Side chains at the interface of a minibinder and a four helix bundle protein

The target is a bacterial four helix bundle protein, and the sequence used here may be just one domain of it. The binding site lies along its helices, on a surface that mixes nonpolar side chains with polar and charged ones.

Target sequence: MKNNDLKKRTKQFALRIIKMTEALPRTMTGGVLGKQLLRSATSVAANYRSACRGRSKPEFIAKLGIVEEESDESSFWLELIEESGLLPAKKLAALKKESEELTAIMVSSIRTARRAAS

The binder is an 80-residue minibinder that begins as: SVRQIIAAIIKKAREILARHPAIRDEQMRELNALIEAGKAMTPDDALISLLDYWGRMMEAVDADRPQQDADDLRNGEPDQ

Here is the predicted structure of the unmutated complex.
């Protein structure tokens, strides 16, 4: 997948999370878990965009490492929201899959970036 | 329940810290002290306290990550 495609994809992930957090119950638990998920998911998009502006391989790889960790954290908050019963699994399945796929893509992209110049 | 949520967050925090050995011992001491203090709190207050810690833990994790701009300009592998 090309960097411009992933820039759009990570932004769309964050936008879908923003919309999903509006559906969370207005409870203490819904609020605090939603806030954490929103932070991590928007960080995925922001850091991937930053990685695309990097001028060196070490900078690109470092930024992708951040994207990987924030995408994995987003998966965790989504799992916790589901397991807590705050939203039905059906409403969360696509976002959970997307966060897991983004994590795997970052792992693969880091590996590829390291190999390309060695 | 809120206590089950707390347990899941603690477990995830330990998994994250296992990947960051340079900060793990200090962060684990802080986490363990917070877990003990949380036993005397309502579940809601314990969760809020734990997520406050999560923010501080993630700041420490971020500081442990490789430096990007300074390393690139000064110490990149120019000949490798």
């Amino acid at each position: 997948m090309k960097n411009n495609d992933l820039k759009k994809r990570t932004k769309q992930f964050a936008l879908r999370i923003i919309k999903m957090t509006e559906a969370l119950p207005r409870t203490m638990t819904g609020g605090v878990l939603g806030k954490q998920l929103l932070r991590s998911a928007t960080s995925v998009a922001a850091n991937y965009r930053s990685a695309c502006r990097g001028r060196s391989k070490p900078e690109f790889i470092a930024k992708l490492g951040i994207v990987e960790e924030e995408s994995d954290e987003s998966s965790f908050w989504l799992e916790l929201i589901e397991e807590s019963g705050l939203l039905p699994a059906k409403k969360l399945a696509a976002l959970k899959k997307e966060s897991e796929e983004l994590t795997a893509i970052m792992v693969s992209s880091i590996r590829t970036a390291r190999r390309a110049a060695s | 329940s809120v206590r089950q949520i707390i347990a899941a967050i603690i477990k995830k925090a330990r998994e994250i810290l296992a990947r960051h050995p340079a900060i793990r011992d200090e962060q684990m001491r802080e986490l363990n002290a917070l877990i003990e203090a949380g036993k005397a709190m309502t579940p809601d207050d314990a969760l809020i306290s734990l997520l406050d810690y999560w923010g501080r833990m993630m700041e420490a994790v971020d500081a442990d990550r490789p430096q990007q701009d300074a390393d690139d300009l000064r110490n990149g592998e120019p000949d490798q």

It faces the target with its first and third helices. Every structure here is a model, and each gain, loss or lack of effect is estimated by computation, not measured. Each round makes one mutation in the parent sequence, meaning the best design so far, and only an improvement is carried forward.

What happens with arginine in place of Gln68, on the binder's third helix?

Prediction: The variant scores level with the parent sequence. Gln68 rests against the target's Glu59, whereas the arginine only grazes the target's Lys63 in a shifted pose. An acidic neighbor does not guarantee a salt bridge.

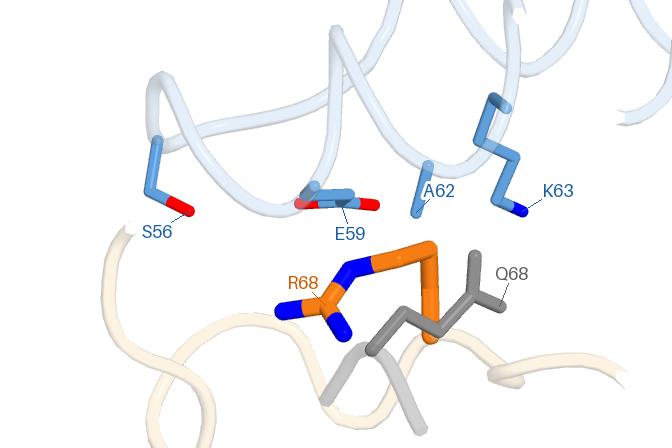
Arginine (orange) in place of the binder's Gln68 (gray), with target residues Ser56, Glu59, Ala62 and Lys63 in blue. Each close-up shows one of several predicted models, with close polar atoms joined by dashes; the text counts only contacts that most of the models share.

How does asparagine fare in place of Trp54, on the same helix?

Prediction: Predicted affinity is far lower. The tryptophan lies against the target's Glu73 and Trp77 and hydrogen bonds to that glutamate. With asparagine, no reliable binding pose emerges. Asparagine can donate a hydrogen bond too, but probably lacks the reach and broad surface needed here.

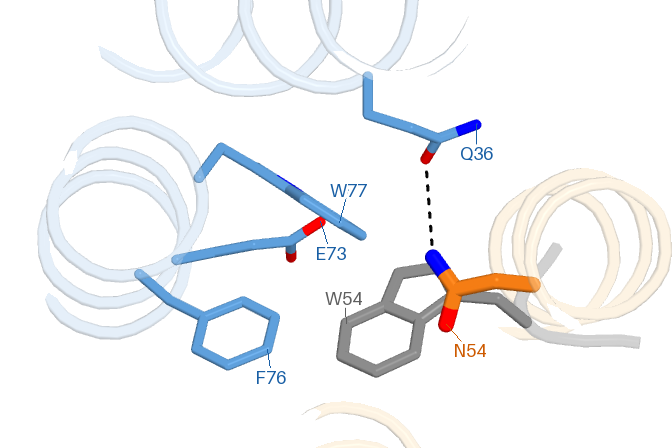
Asparagine in place of the binder's Trp54, with the target's Gln36, Glu73, Phe76 and Trp77.

What about tryptophan in place of Leu51, one helical turn earlier?

Prediction: The calculation disfavors it. Leucine touches the target's Val32, Gln36 and Trp77; tryptophan keeps the first two but trades Trp77 for Lys35. Elsewhere, the binder's Ala8 and Trp54 gain contacts, while its Ile9 loses the target's Leu80 and its Leu47 loses the target's Val32. The large ring seems to disturb the surrounding fit.

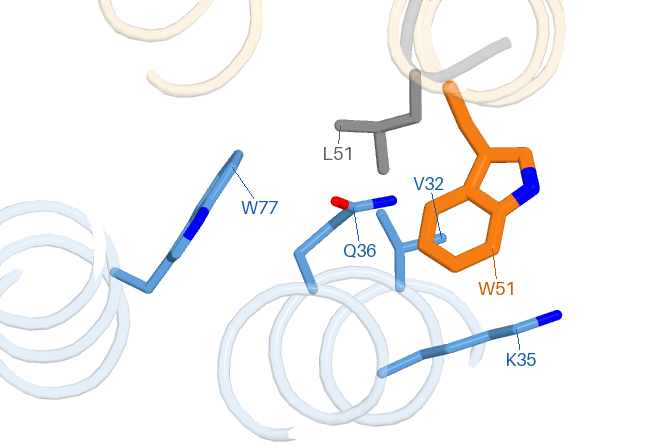
Tryptophan in place of the binder's Leu51, with the target's Val32, Lys35, Gln36 and Trp77.

And if the binder has leucine in place of Trp54?

Prediction: This scores far below the parent sequence. The tryptophan's contacts with the target's Glu73 and Trp77 give way to a complex that cannot be modelled with confidence. Since neither a polar amide nor a nonpolar leucine substitutes, the position probably needs the indole's combination of size, flatness and hydrogen bonding.

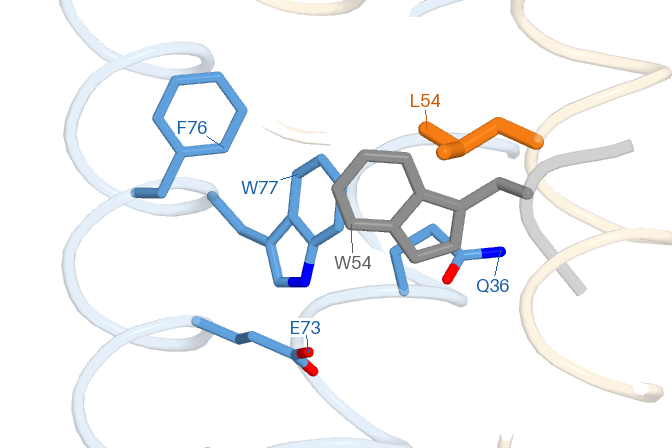
Leucine in place of the binder's Trp54, with the target's Gln36, Glu73, Phe76 and Trp77.

What does phenylalanine do in place of Ile48, also on the third helix?

Prediction: It is predicted to be harmful. Isoleucine only brushes the target's Met28, while phenylalanine settles against both Met28 and Val32. However, the binder's Leu47 loses its hold on that valine, and its Asp62 comes near the target's similarly charged Glu70. The new contact may come at a neighbor's expense.

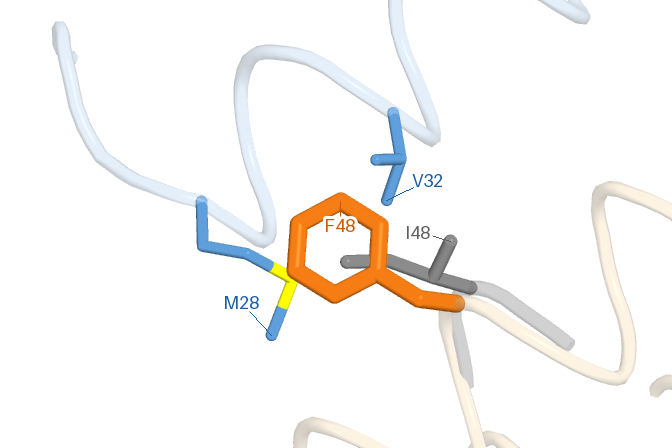
Phenylalanine in place of the binder's Ile48, with the target's Met28 and Val32.

Turning to the first helix, what follows from glutamate in place of Ala7?

Prediction: Predicted affinity is about the same. The pose moves, but neither side chain keeps up any contact with the target, which probably explains why the added charge matters so little.

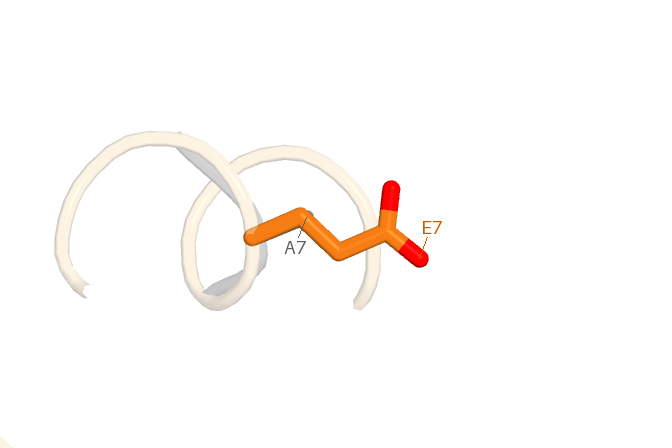
Glutamate in place of the binder's Ala7, with no target residue near enough to draw.

How does the calculation treat tyrosine in place of the binder's Asp72, late in the third helix?

Prediction: It is neither favored nor disfavored. The aspartate has no steady partner, and the tyrosine leans on the target's Arg114. The pose also shifts, bringing the binder's Asp62 near the target's Glu70. An extra contact need not mean a net gain.

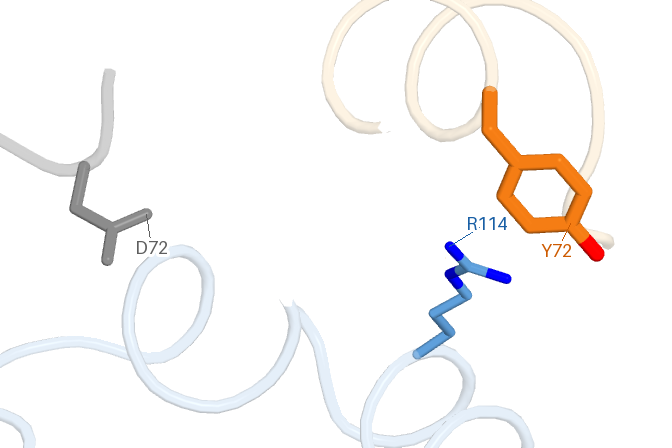
Tyrosine in place of the binder's Asp72, with the target's Arg114 and the old binder laid onto the new pose.

What should we expect from tryptophan in place of Lys12, on the first helix?

Prediction: The calculation strongly disfavors it. Lysine forms a salt bridge with the target's Asp72 and lies against its Phe76. Tryptophan keeps the Phe76 contact but cannot pair with the acid, and the pose changes. A new salt bridge from the binder's Asp69 to the target's Arg114 does not compensate, suggesting that the original charge pair is especially valuable.

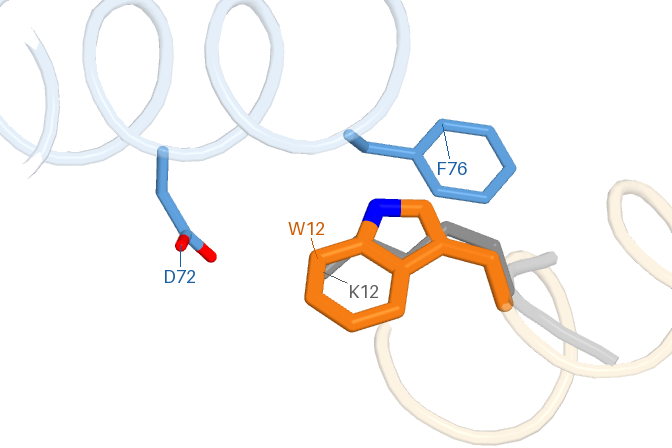
Tryptophan in place of the binder's Lys12, with the target's Asp72 and Phe76.

Back on the third helix, what comes of tyrosine in place of Leu47?

Prediction: Predicted affinity is much lower. Leucine spans the target's Met28 and Val32, but tyrosine holds only Met28. As the binder shifts, its Leu51 loses the target's Gln36 and Trp77, and its Trp54 loses the hydrogen bond to the target's Glu73. Like charges also approach across the interface. The longer, polar-tipped ring appears to unseat the helix.

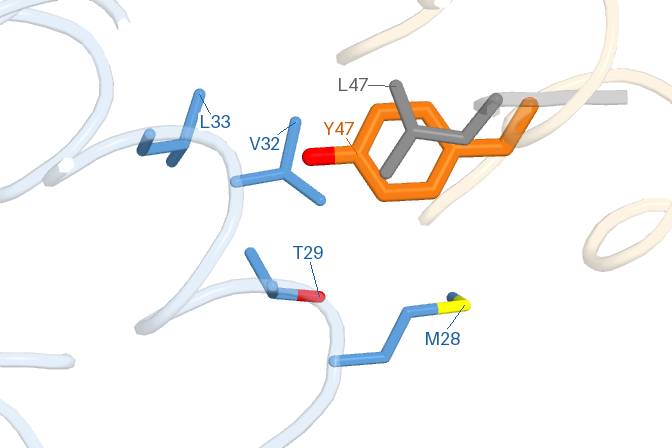
Tyrosine in place of the binder's Leu47, with the target's Met28, Thr29, Val32 and Leu33.

What is the effect of valine in place of Asp44, early in that helix?

Prediction: The variant scores below the parent sequence. Both side chains touch the target's Met28, so the local contact does not explain the result. The pose shifts, the binder's Asp62 nears the target's Glu70, and its Arg65 gains a hydrogen bond to the backbone of the target's Gly65. Aspartate often stabilizes the start of a helix, which could matter here.

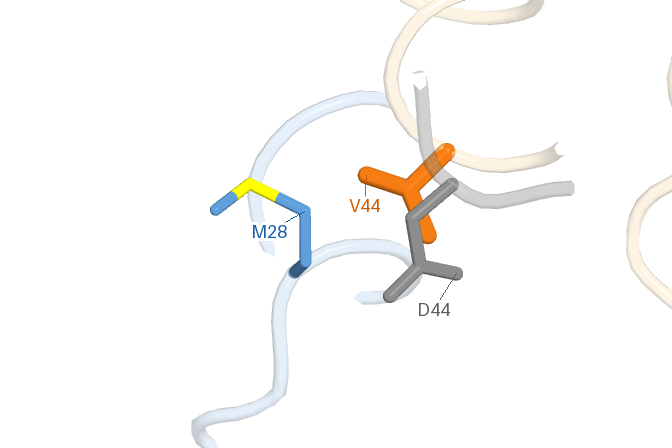
Valine in place of the binder's Asp44, with the target's Met28.

Suppose the binder carries valine in place of Leu47. What then?

Prediction: The mutation is predicted to be harmful, though less so than tyrosine. In a shifted pose, valine keeps the target's Met28 but misses Val32. Both a larger and a smaller replacement lose that contact, so leucine's particular length and shape seem to suit this spot.

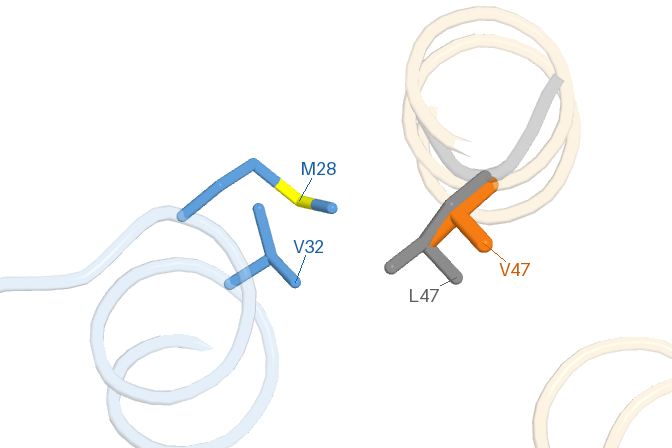
Valine in place of the binder's Leu47, with the target's Met28 and Val32.

How about valine in place of Asp69, farther along the third helix?

Prediction: Predicted affinity is higher, and this variant becomes the parent sequence. The aspartate has no lasting contact, whereas valine nestles against the target's Pro58, Ile61 and Ala62. This nonpolar patch plausibly suits a small hydrocarbon side chain better than a charge that prefers water. The pose adjusts, and the binder's Arg65 now also touches the target's Ala62 and Gly65. The binder's Asp62 again nears the target's Glu70, so that approach alone does not decide an outcome.

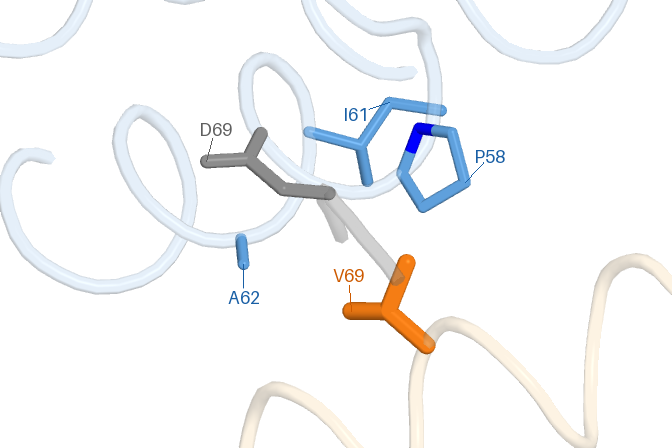
Valine in place of the binder's Asp69, with the target's Pro58, Ile61 and Ala62 and the old binder laid onto the new pose.

With Val69 carried forward, what does glutamate do in place of Gln80, at the binder's tail?

Prediction: The calculation shows no real preference. Neither residue engages the target steadily. The neighboring Asp79 gains a salt bridge to the target's Arg111, but an exposed pair on a loop may be worth little.

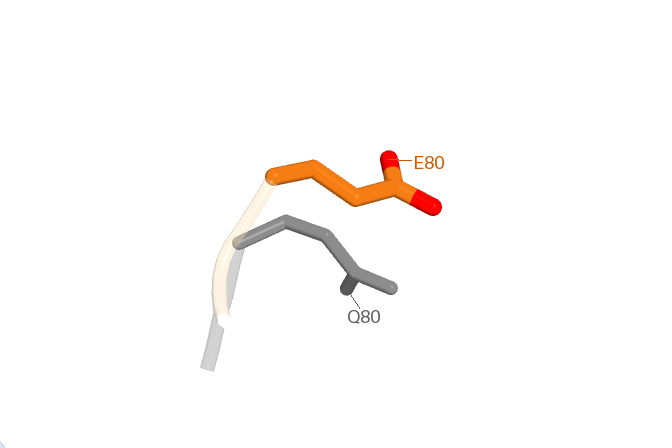
Glutamate in place of the binder's Gln80, with no target residue near enough to draw.

What happens with isoleucine in place of Arg65, on the third helix?

Prediction: The calculation favors it, and Ile65 joins Val69 in the parent sequence. Arginine lies over the target's Ala62, Gly65 and Ile66 and forms a salt bridge with its Glu69. Isoleucine touches the same residues without the charge pair. The binder's Trp54, Val61 and Pro66 also gain contacts with the target's Phe76, Glu69 and Ala62, respectively. A compact nonpolar side chain may let the helices fit more snugly, outweighing the lost bridge.

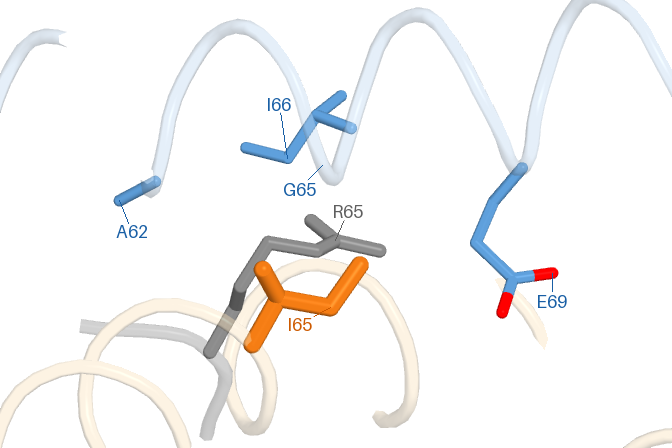
Isoleucine in place of the binder's Arg65, with the target's Ala62, Gly65, Ile66 and Glu69.

On the first helix, how does methionine fare in place of Ile5?

Prediction: It is predicted to be harmless, with no gain, so isoleucine stays. Methionine retains the contact with the target's Leu33 and adds Thr29. The binder's Ile48 now meets the target's Met28, and the backbone of its Leu51 hydrogen bonds to the target's Gln36. Either nonpolar side chain appears adequate.

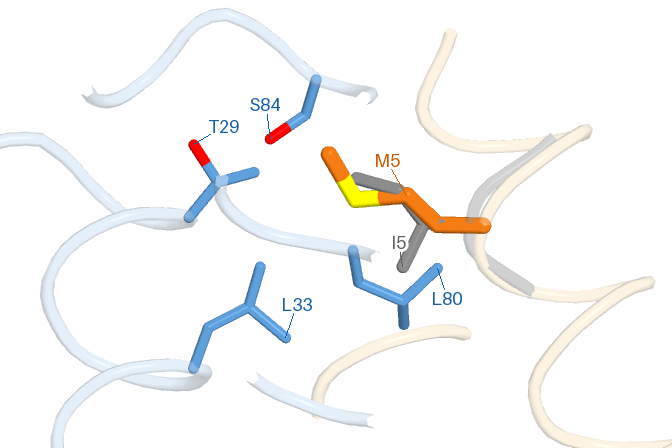
Methionine in place of the binder's Ile5, with the target's Thr29, Leu33, Leu80 and Ser84.

What about glutamate in place of Leu73, late in the third helix?

Prediction: This round leaves predicted affinity essentially unchanged. Both side chains rest on the target's Pro58. At the rim of the interface, glutamate can probably offer its carbon atoms to the proline while keeping its charge in water.

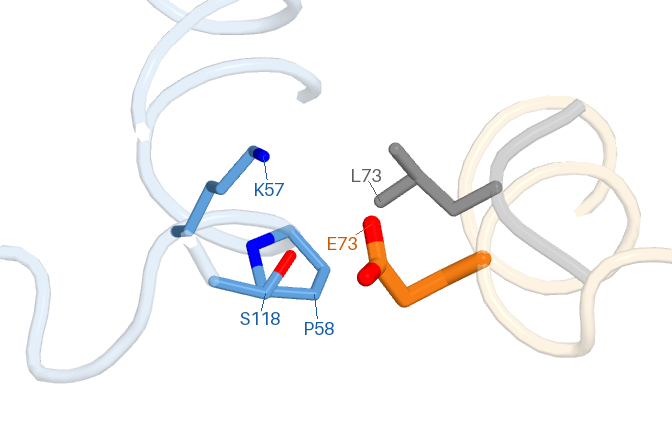
Glutamate in place of the binder's Leu73, with the target's Lys57, Pro58 and Ser118.

And glutamate in place of Ile9, on the first helix?

Prediction: It is predicted to be very harmful. Isoleucine sits among the target's Phe76, Trp77 and Leu80, and with glutamate the binder finds no dependable placement. The likely cause is the cost of burying a charge in this hydrophobic cluster.

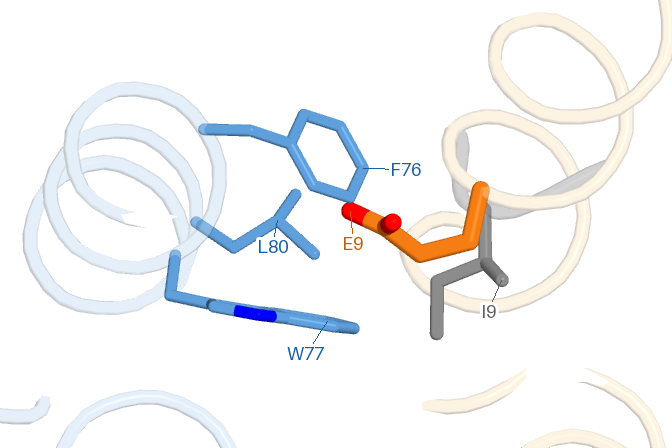
Glutamate in place of the binder's Ile9, with the target's Phe76, Trp77 and Leu80 and the variant laid onto the earlier design's pose.

What does valine do in place of Asp79, in the binder's tail loop?

Prediction: The variant scores on a par with the parent sequence, which is kept. Neither side chain has a steady target contact, so the valine presumably has no nonpolar patch to cover.

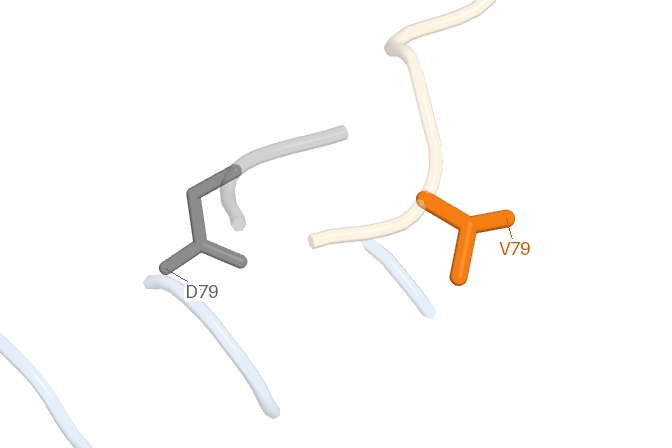
Valine in place of the binder's Asp79, with the old binder laid onto the new pose and no target residue near enough to draw.

The best design overall has isoleucine in place of Arg65 and valine in place of Asp69. Its predicted affinity is far higher than that of the start, and its interface is modelled with confidence.

Final sequence: SVRQIIAAIIKKAREILARHPAIRDEQMRELNALIEAGKAMTPDDALISLLDYWGRMMEAVDADIPQQVADDLRNGEPDQ

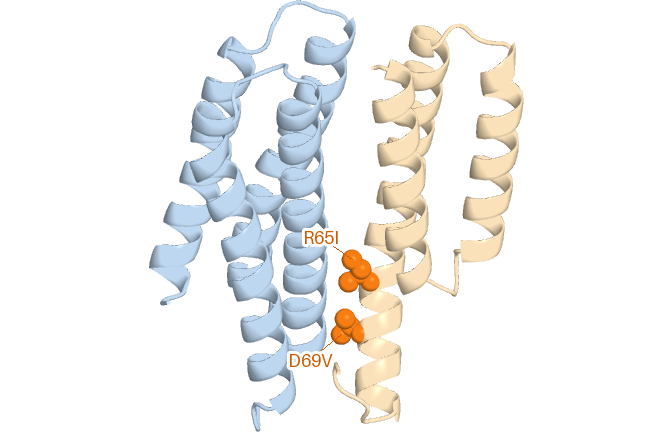
The whole final complex, with the target pale blue, the binder pale orange and the changed side chains, Ile65 and Val69, as orange spheres.

So what does this target want from a binder? At the center, the predictions favor covering the target's Phe76, Trp77 and Leu80 with a nonpolar residue such as isoleucine at binder position 9, alongside a tryptophan at 54 that also hydrogen bonds to the target's Glu73. They favor lysine at binder position 12 to pair with the target's Asp72, and leucines at 47 and 51 to fit the surface around the target's Met28, Val32 and Gln36. Farther along the third helix, they favor compact, branched nonpolar residues at 65 and 69, over the target's stretch from Pro58 to Ile66.

The predictions argue against a negative charge at binder position 9, smaller side chains at 54, tryptophan at 12, aromatic rings at 47, 48 or 51, and valine at 44 or 47. They are indifferent to the mutations tried at the rim and in the tail. Added nonpolar surface is favored where it meets a matching patch on the target and leaves the central contacts intact.